Q: A single tryptophan stands out in the target site, on a helix beside a set of strands and a loop. The target is BolA-like protein 3 from Perkinsus olseni, possibly just one domain of it, and the binder is a 90-residue minibinder.

Target: MSVQQEVERRAREHFTSATAIDVVDMGSECSGAKLALLVVDPSFEGMPTIKRHREVQGVMKDLLDSGELHALSLQTLTPAQWEKKQAQ

Starting binder: SEELLRELKRVLEILKGNPGDSLAYILLRRKMERLREAAKGEPRMAERFRELIDEFLERVRREGMKKASEKYGDRFVEEFSRAVDEALAQ

The predicted pose of the binder on its target:
Amino acid sequence: MSVQQEVERRAREHFTSATAIDVVDMGSECSGAKLALLVVDPSFEGMPTIKRHREVQGVMKDLLDSGELHALSLQTLTPAQWEKKQAQ
Amino acid sequence: SEELLRELKRVLEILKGNPGDSLAYILLRRKMERLREAAKGEPRMAERFRELIDEFLERVRREGMKKASEKYGDRFVEEFSRAVDEALAQ
């Protein structure tokens, strides 16, 4: 299982109510993966972005610590925020 | 499909101005997948769209988002527009 597949698996296991989860390879020649992760989850309502990001980073901690995941760009949105972004 | 091509061009312009914006890349990929799906009813257009999407994504993998968008983004949008025009002319 690739690092990208493992990140997706963990996100889906953790955010069971998510309405969208998406992992994309940002392209890198460096060792370790460089990924972007979108999580659209109702639980983020009323939650500051820093707290959302801490939760996601905690799920991926060992991958980040080992360097298997070199960089992870996060997009953590409520369903309402995601709908707005798609309409723009 | 003119609306999706316009939106694709707009997202490519965002990427040129902010090459590290992962949300713009995610949105671009999703718009491309929707365009690919919408084109399935026109087999010749669907094949051409698949080829163009695969080529763009491969250049992103090899050269990174910023360089791929700067070097290929405008031509990619032009190739998509031509493929749509050719399909509509039938």
């Amino acid at each position: 299982m690739s690092v990208q597949q493992e990140v997706e698996r963990r996100a889906r296991e953790h955010f069971t109510s998510a309405t969208a989860i998406d992992v994309v390879d940002m392209g890198s020649e460096c060792s370790g993966a460089k990924l972007a992760l979108l999580v659209v989850d109702p639980s983020f309502e009323g939650m500051p972005t820093i707290k959302r990001h801490r939760e996601v980073q905690g799920v991926m901690k060992d991958l980040l610590d080992s360097g298997e995941l070199h960089a992870l760009s996060l997009q953590t949105l409520t369903p309402a925020q995601w709908e707005k972004k798609q309409a723009q | 499909s003119e609306e999706l091509l316009r939106e694709l061009k707009r997202v490519l312009e965002i990427l040129k101005g902010n090459p590290g914006d992962s949300l713009a890349y995610i949105l671009l990929r999703r718009k491309m997948e929707r365009l690919r799906e919408a084109a399935k009813g026109e087999p010749r257009m669907a094949e051409r769209f698949r080829e163009l999407i695969d080529e763009f994504l491969e250049r992103v993998r090899r050269e990174g988002m910023k360089k791929a968008s700067e070097k290929y983004g405008d031509r990619f949008v032009e190739e998509f527009s031509r493929a749509v025009d050719e399909a509509l002319a039938q």

How do they meet?

A: Every structure and effect here comes from a structural model, so each is plausible but unconfirmed. The binder leads with helix 2, whose L27 and R30 rest on that tryptophan, the target's W82, while I26 covers the target's V24 and L38.

Q: The first round is S22Q. The binder's S22 lies against the target's M26. What happens?

A: Predicted affinity is lower, and the model cannot place the binder reliably. Glutamine may be too long for this spot.

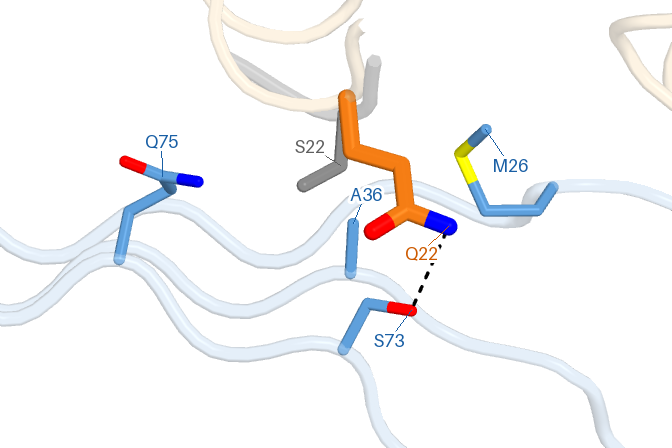
Binder mutation S22Q near target M26, A36, S73 and Q75, with the old side chain gray, the new one orange and target residues blue. Here and below, any dashes link polar atoms that lie close in one sampled model; only those that persist from model to model count as bonds in the text.

Q: And R29H? The arginine forms a salt bridge with the target's D22 and leans on its V24.

A: Predicted affinity is about the same, so the starting design remains the current lead. Histidine keeps the V24 contact but loses the salt bridge, which suggests that this charge pair is dispensable.

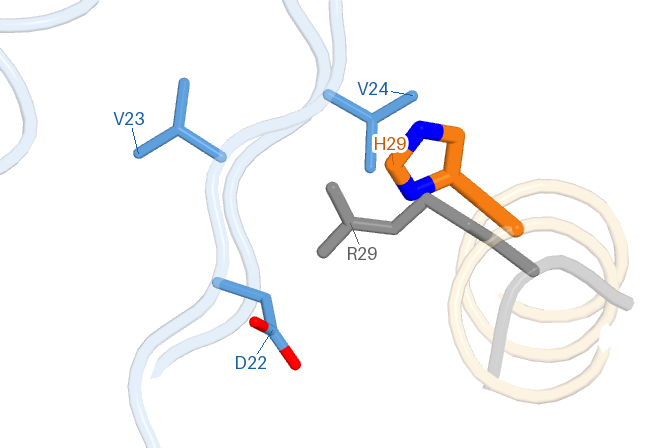
R29H beside target D22, V23 and V24.

Q: Next is Y25D+R34Y+V60A+R61L. Y25 covers the target's V24 and M26, R34 hydrogen-bonds to its Q86, V60 grazes its G27, and R61 has no steady partner.

A: Predicted affinity is much lower, with no dependable binding arrangement. Putting aspartate against a greasy patch is a plausible cause, though any of the four mutations could contribute.

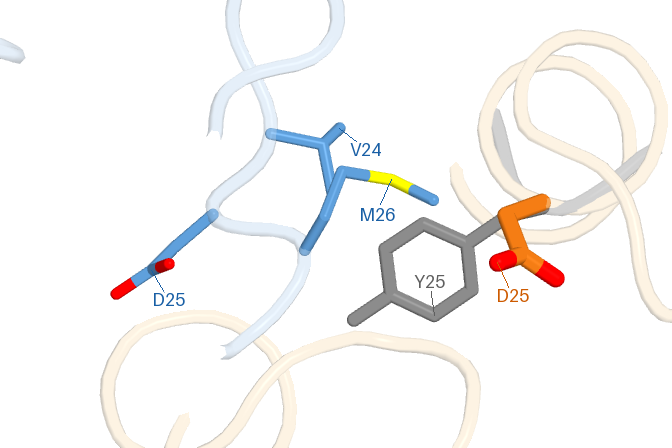
Y25D with target V24, D25 and M26.

Q: What about L23M+L27E+K31E+R62G? L23 sits against the target's Q75 and K85, and L27 against its W82 and Q86. K31 brushes that glutamine, while R62 makes no lasting contact.

A: The model finds no convincing complex, and predicted affinity is far lower. Glutamate would be a poor cover for the tryptophan, and glycine can weaken a helix, but these effects are not separated.

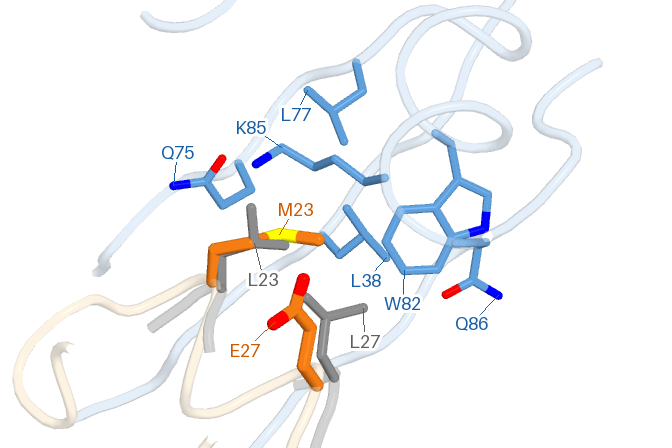
L23M and L27E among target L38, Q75, L77, W82, K85 and Q86.

Q: R10Y changes a helix 1 residue that only skims Q88, at the target's end. Does it matter?

A: Predicted affinity is essentially unchanged, and the current lead stays. Tyrosine settles against Q88, while the binder's R29 loses touch with the target's V24. An exposed chain end probably offers little to gain.

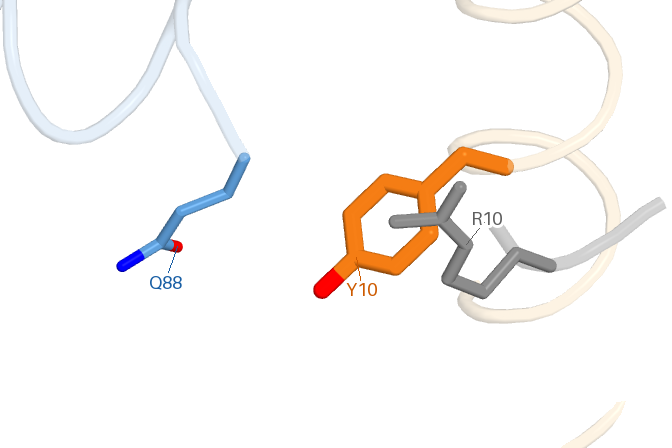
R10Y next to target Q88.

Q: Then R61H, in helix 3, where the arginine has no regular contact with the target?

A: Predicted affinity is much higher, and this becomes the current lead. H61 hydrogen-bonds to the target's D25, and its backbone bonds to the backbone of the target's S28. The binder's V60 also comes to rest on the target's M26. The compact histidine probably fits against this loop better than a long, mobile arginine, anchoring a patch beyond helix 2.

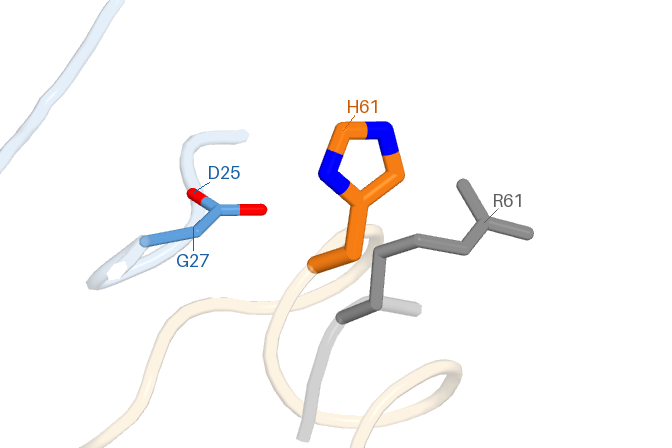
R61H near target D25 and G27.

Q: On that lead comes R30K. The arginine pairs with the target's D22 and lies on its W82.

A: This gives lower predicted affinity and is not kept. Lysine retains both interactions, so the contacts do not explain the drop.

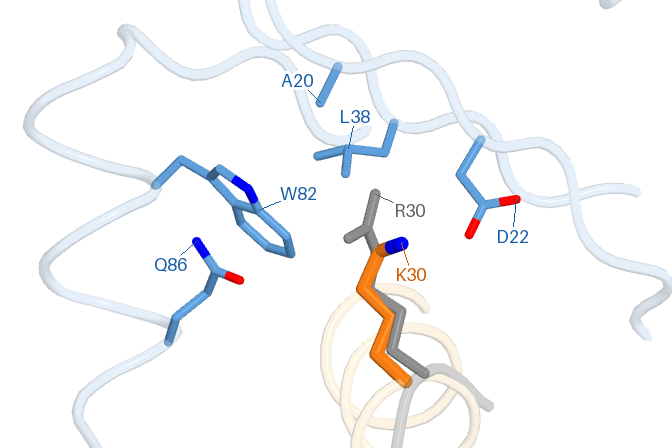
R30K with target A20, D22, L38, W82 and Q86.

Q: How does L23Y fare, replacing the leucine against the target's Q75 and K85?

A: Predicted affinity is far lower. Tyrosine lies along the target's S73, L74 and Q75 and hydrogen-bonds to their backbone. However, the binder's S22 loses the hydrogen bond it makes to Q75 in the current lead, and Y25 leaves the target's M26. The larger ring seems to win its contacts at its neighbours' expense.

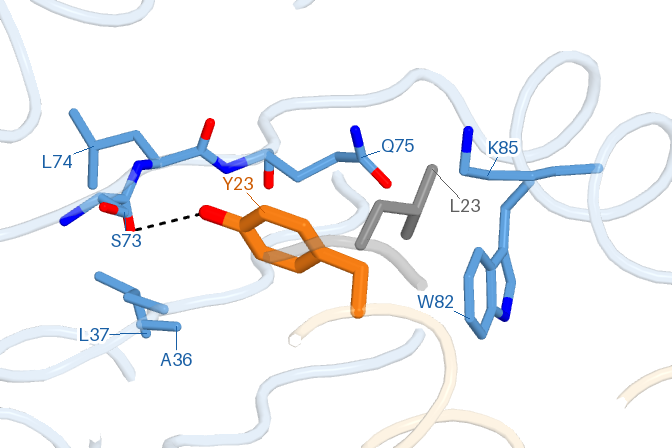
L23Y among target A36, L37, S73, L74, Q75, W82 and K85.

Q: And L23N, at the same leucine?

A: Much lower predicted affinity results. Asparagine touches the target's Q75 but not K85. The binder's S22 loses its hydrogen bond, and Y25 lifts off the target's V24 and M26, although R29 picks up polar contacts. A short polar group probably cannot replace leucine's nonpolar packing.

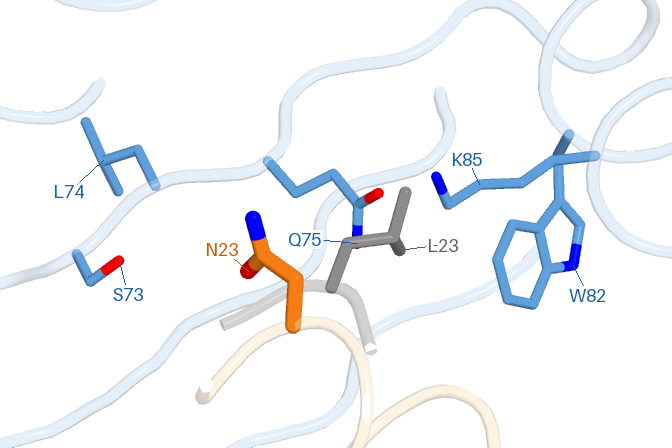
L23N with target S73, L74, Q75, W82 and K85.

Q: Now S22Q+L23Y+R30G+H61R. Between them, the old residues contact the target's M26, Q75, K85, D22 and W82, with H61 bonding to its D25 and S28.

A: Predicted affinity ends up far lower, and the binder's placement is uncertain. S22Q and L23Y were each unfavourable alone, H61R undoes the earlier gain, and glycine has no side chain to offer D22 or W82. The damage is probably shared.

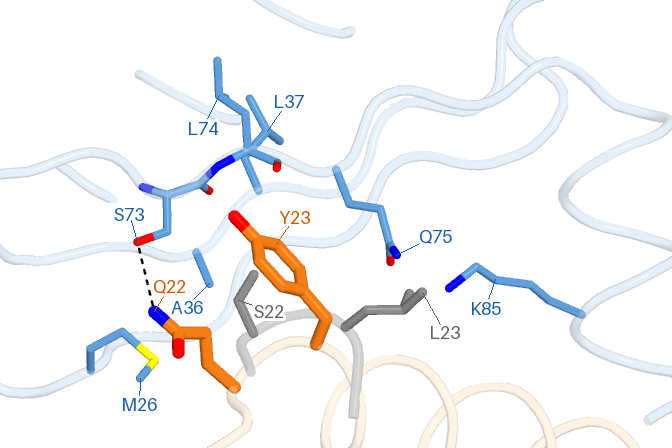
S22Q and L23Y near target M26, A36, L37, S73, L74, Q75 and K85.

Q: What does L23A do to the packing on the target's Q75 and K85?

A: Predicted affinity is much lower. Alanine still touches both, but the binder's H61 loses its backbone bond to the target's S28. Being nonpolar is apparently not enough: leucine's volume may help set how the whole binder sits.

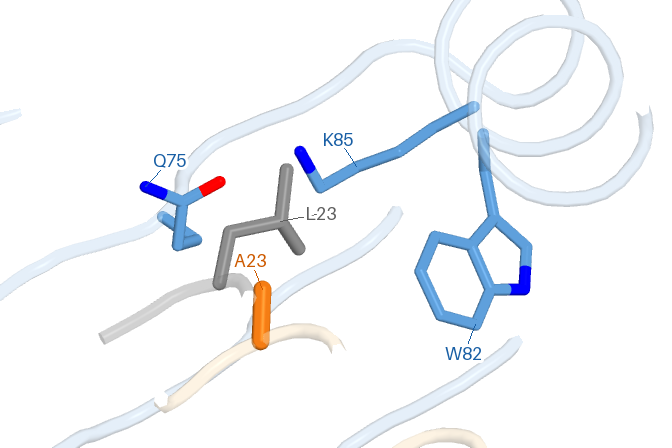
L23A beside target Q75, W82 and K85.

Q: S69V is in helix 4, where the serine has no steady target contact. What is the outcome?

A: Predicted affinity is higher, so S69V joins R61H in the current lead. Valine makes no steady contact either. It might improve the binder's own packing, but the interface offers no explanation.

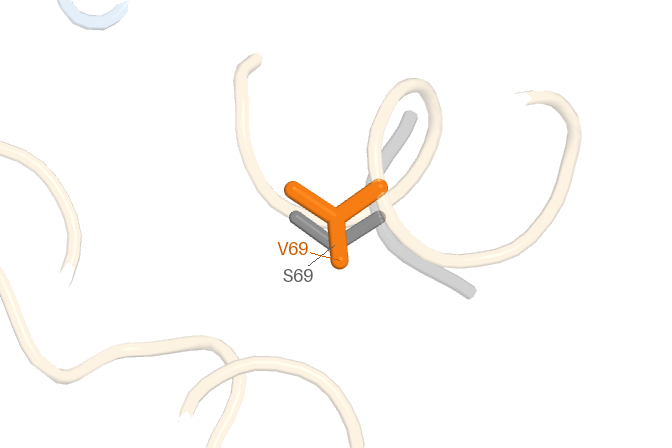
S69V, with no target residue close enough to be drawn.

Q: And L23K, again replacing the leucine on the target's Q75 and K85?

A: It leaves predicted affinity far lower. Lysine reaches Q75 but brings its positive charge close to K85, and the two likely repel. The binder also loses hydrogen bonds from S22 to the target's Q75 and from R10 to the backbone of its Q88.

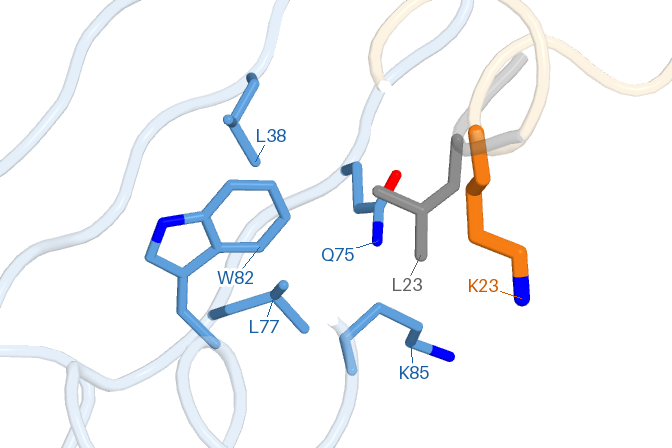
L23K among target L38, Q75, L77, W82 and K85.

Q: Consider S22M+L27K+R30M+E63L. S22 contacts the target's M26 and Q75, L27 its W82 and Q86, and R30 its D22 and W82. E63 just brushes its E29.

A: Predicted affinity is much lower, and no trustworthy complex emerges. The methionines cannot reproduce serine's hydrogen bond or arginine's salt bridge, and lysine puts a charge where leucine met the tryptophan. Any of these could be responsible.

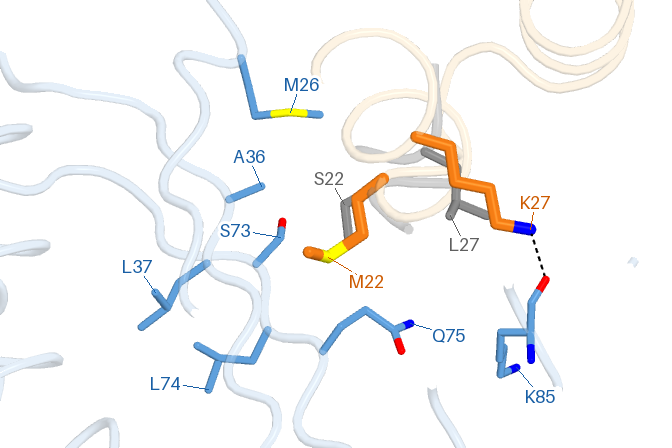
S22M and L27K with target M26, A36, L37, S73, L74, Q75 and K85.

Q: What of Y25S+R30I+R62K+E63H? Y25 spans the target's V24 and M26, R30 engages its D22 and W82, and R62 and E63 lightly touch its loop around E29.

A: Here predicted affinity is far lower. S25 keeps only M26, I30 keeps only W82, and K62 and H63 have no steady partners. The binder's H61 also loses its backbone bond, and its M65 leaves the target's M26. R29 now pairs with D22, but that and the other new contacts apparently cannot offset the combined losses.

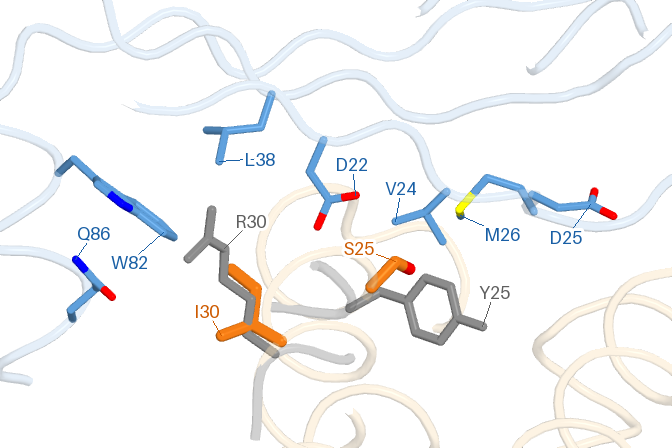
R30I and Y25S near target D22, V24, D25, M26, L38, W82 and Q86.

Q: Then Y25Q+F56Y+H61R+M65F. Y25 covers the target's V24 and M26, F56 has no steady target contact, and H61 holds its D25 and S28. M65 lies on M26, with a hydrogen bond between their backbones.

A: The set has much lower predicted affinity. Q25 touches only M26, Y56 and R61 hold nothing, and F65 merely grazes the target's M26 and G27. The binder's V60 slips off M26 too. The grip on the loop largely disappears, which likely explains the result without singling out one mutation.

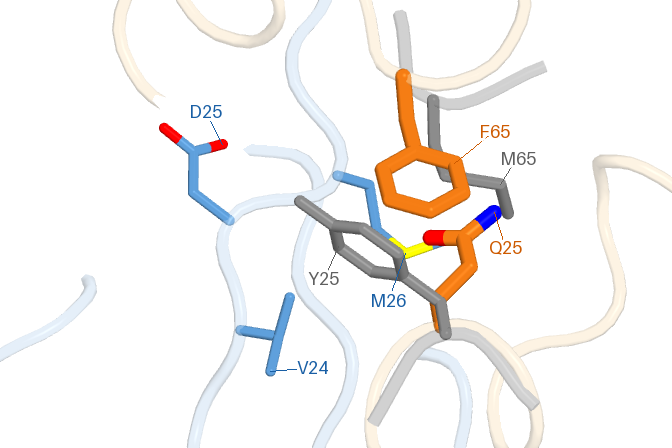
Y25Q and M65F beside target V24, D25 and M26.

Q: How about R30K+E47R+F80L+V84I? R30 contacts the target's D22 and W82, while the other three have no steady contact with the target.

A: Predicted affinity comes out higher, and all four enter the current lead. K30 keeps the salt bridge and the tryptophan contact, and the others remain off the interface. R30K alone was unfavourable on an earlier lead, so the gain may come from changes within the binder, but the contacts cannot show which.

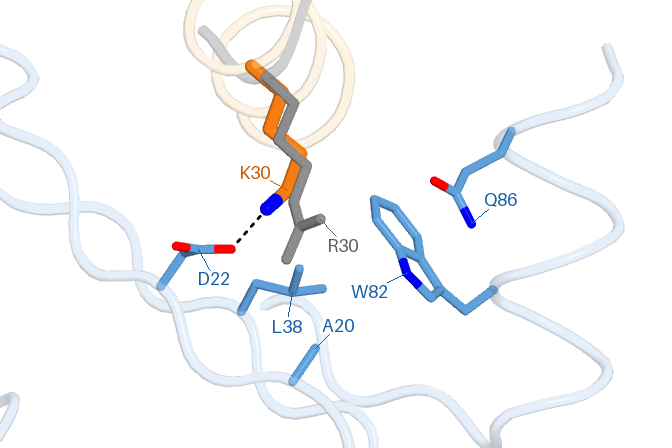
R30K among target A20, D22, L38, W82 and Q86.

Q: And L12F+L23Y+H61R+L80M? L23 now rests on the target's Q75, W82 and K85, H61 bonds to its D25 and S28, and neither L12 nor L80 has a steady target contact.

A: Predicted affinity is far lower. Y23 keeps leucine's partners, but the binder's S22 loses its bond to Q75, and R61 only skims the loop. F12 and M80 stay off the interface, while Y25 gains a bond to the backbone of the target's D25. Earlier rounds make L23Y and H61R the likeliest causes.

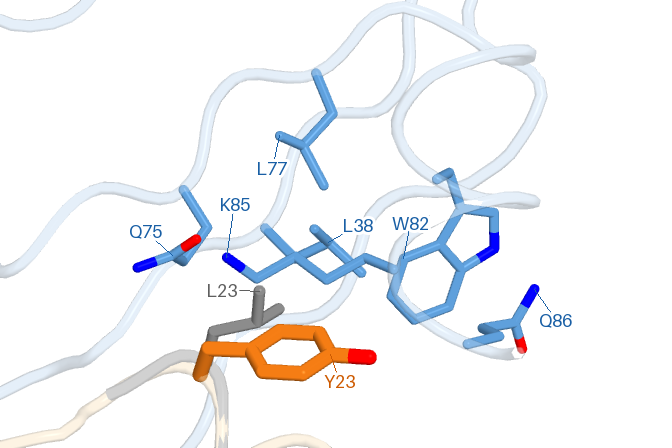
L23Y with target L38, Q75, L77, W82, K85 and Q86.

Q: Which design is best overall?

A: The one carrying R30K+E47R+R61H+S69V+F80L+V84I. Its predicted affinity is much higher than the starting binder's, and its interface is modelled with confidence.

Final binder: SEELLRELKRVLEILKGNPGDSLAYILLRKKMERLREAAKGEPRMARRFRELIDEFLERVHREGMKKAVEKYGDRFVEELSRAIDEALAQ

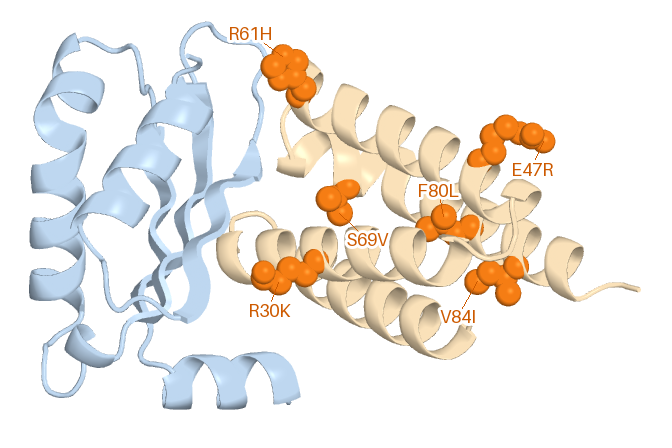
The whole final complex, with the target pale blue, the binder pale orange and side chains that differ from the start as orange spheres.

Q: So what does this target want from a binder?

A: The predictions favor nonpolar packing from helix 2, framed by polar contacts. Leucine at binder position 23 fits against the target's Q75, W82 and K85, and L27 also covers W82. Y25 and I26 cover the target's V24, with the tyrosine extending to M26 and the isoleucine to A36 and L38. Position 22 suits a small hydrogen-bonding residue facing Q75. Position 30 suits a long positive side chain that reaches D22 while lying on W82, with arginine ahead of lysine when compared alone.

At the target's loop, the predictions favor histidine at binder position 61 for D25 and S28, with V60 and M65 against M26. Binder positions 10 and 29 tolerated the single mutations tried, and changes away from the interface can help.

They argue against tyrosine, asparagine, alanine or lysine at binder position 23, glutamine at 22 and arginine at 61. Charges at 27 and loss of the ring at 25 also look unfavourable, though those appeared only alongside other mutations.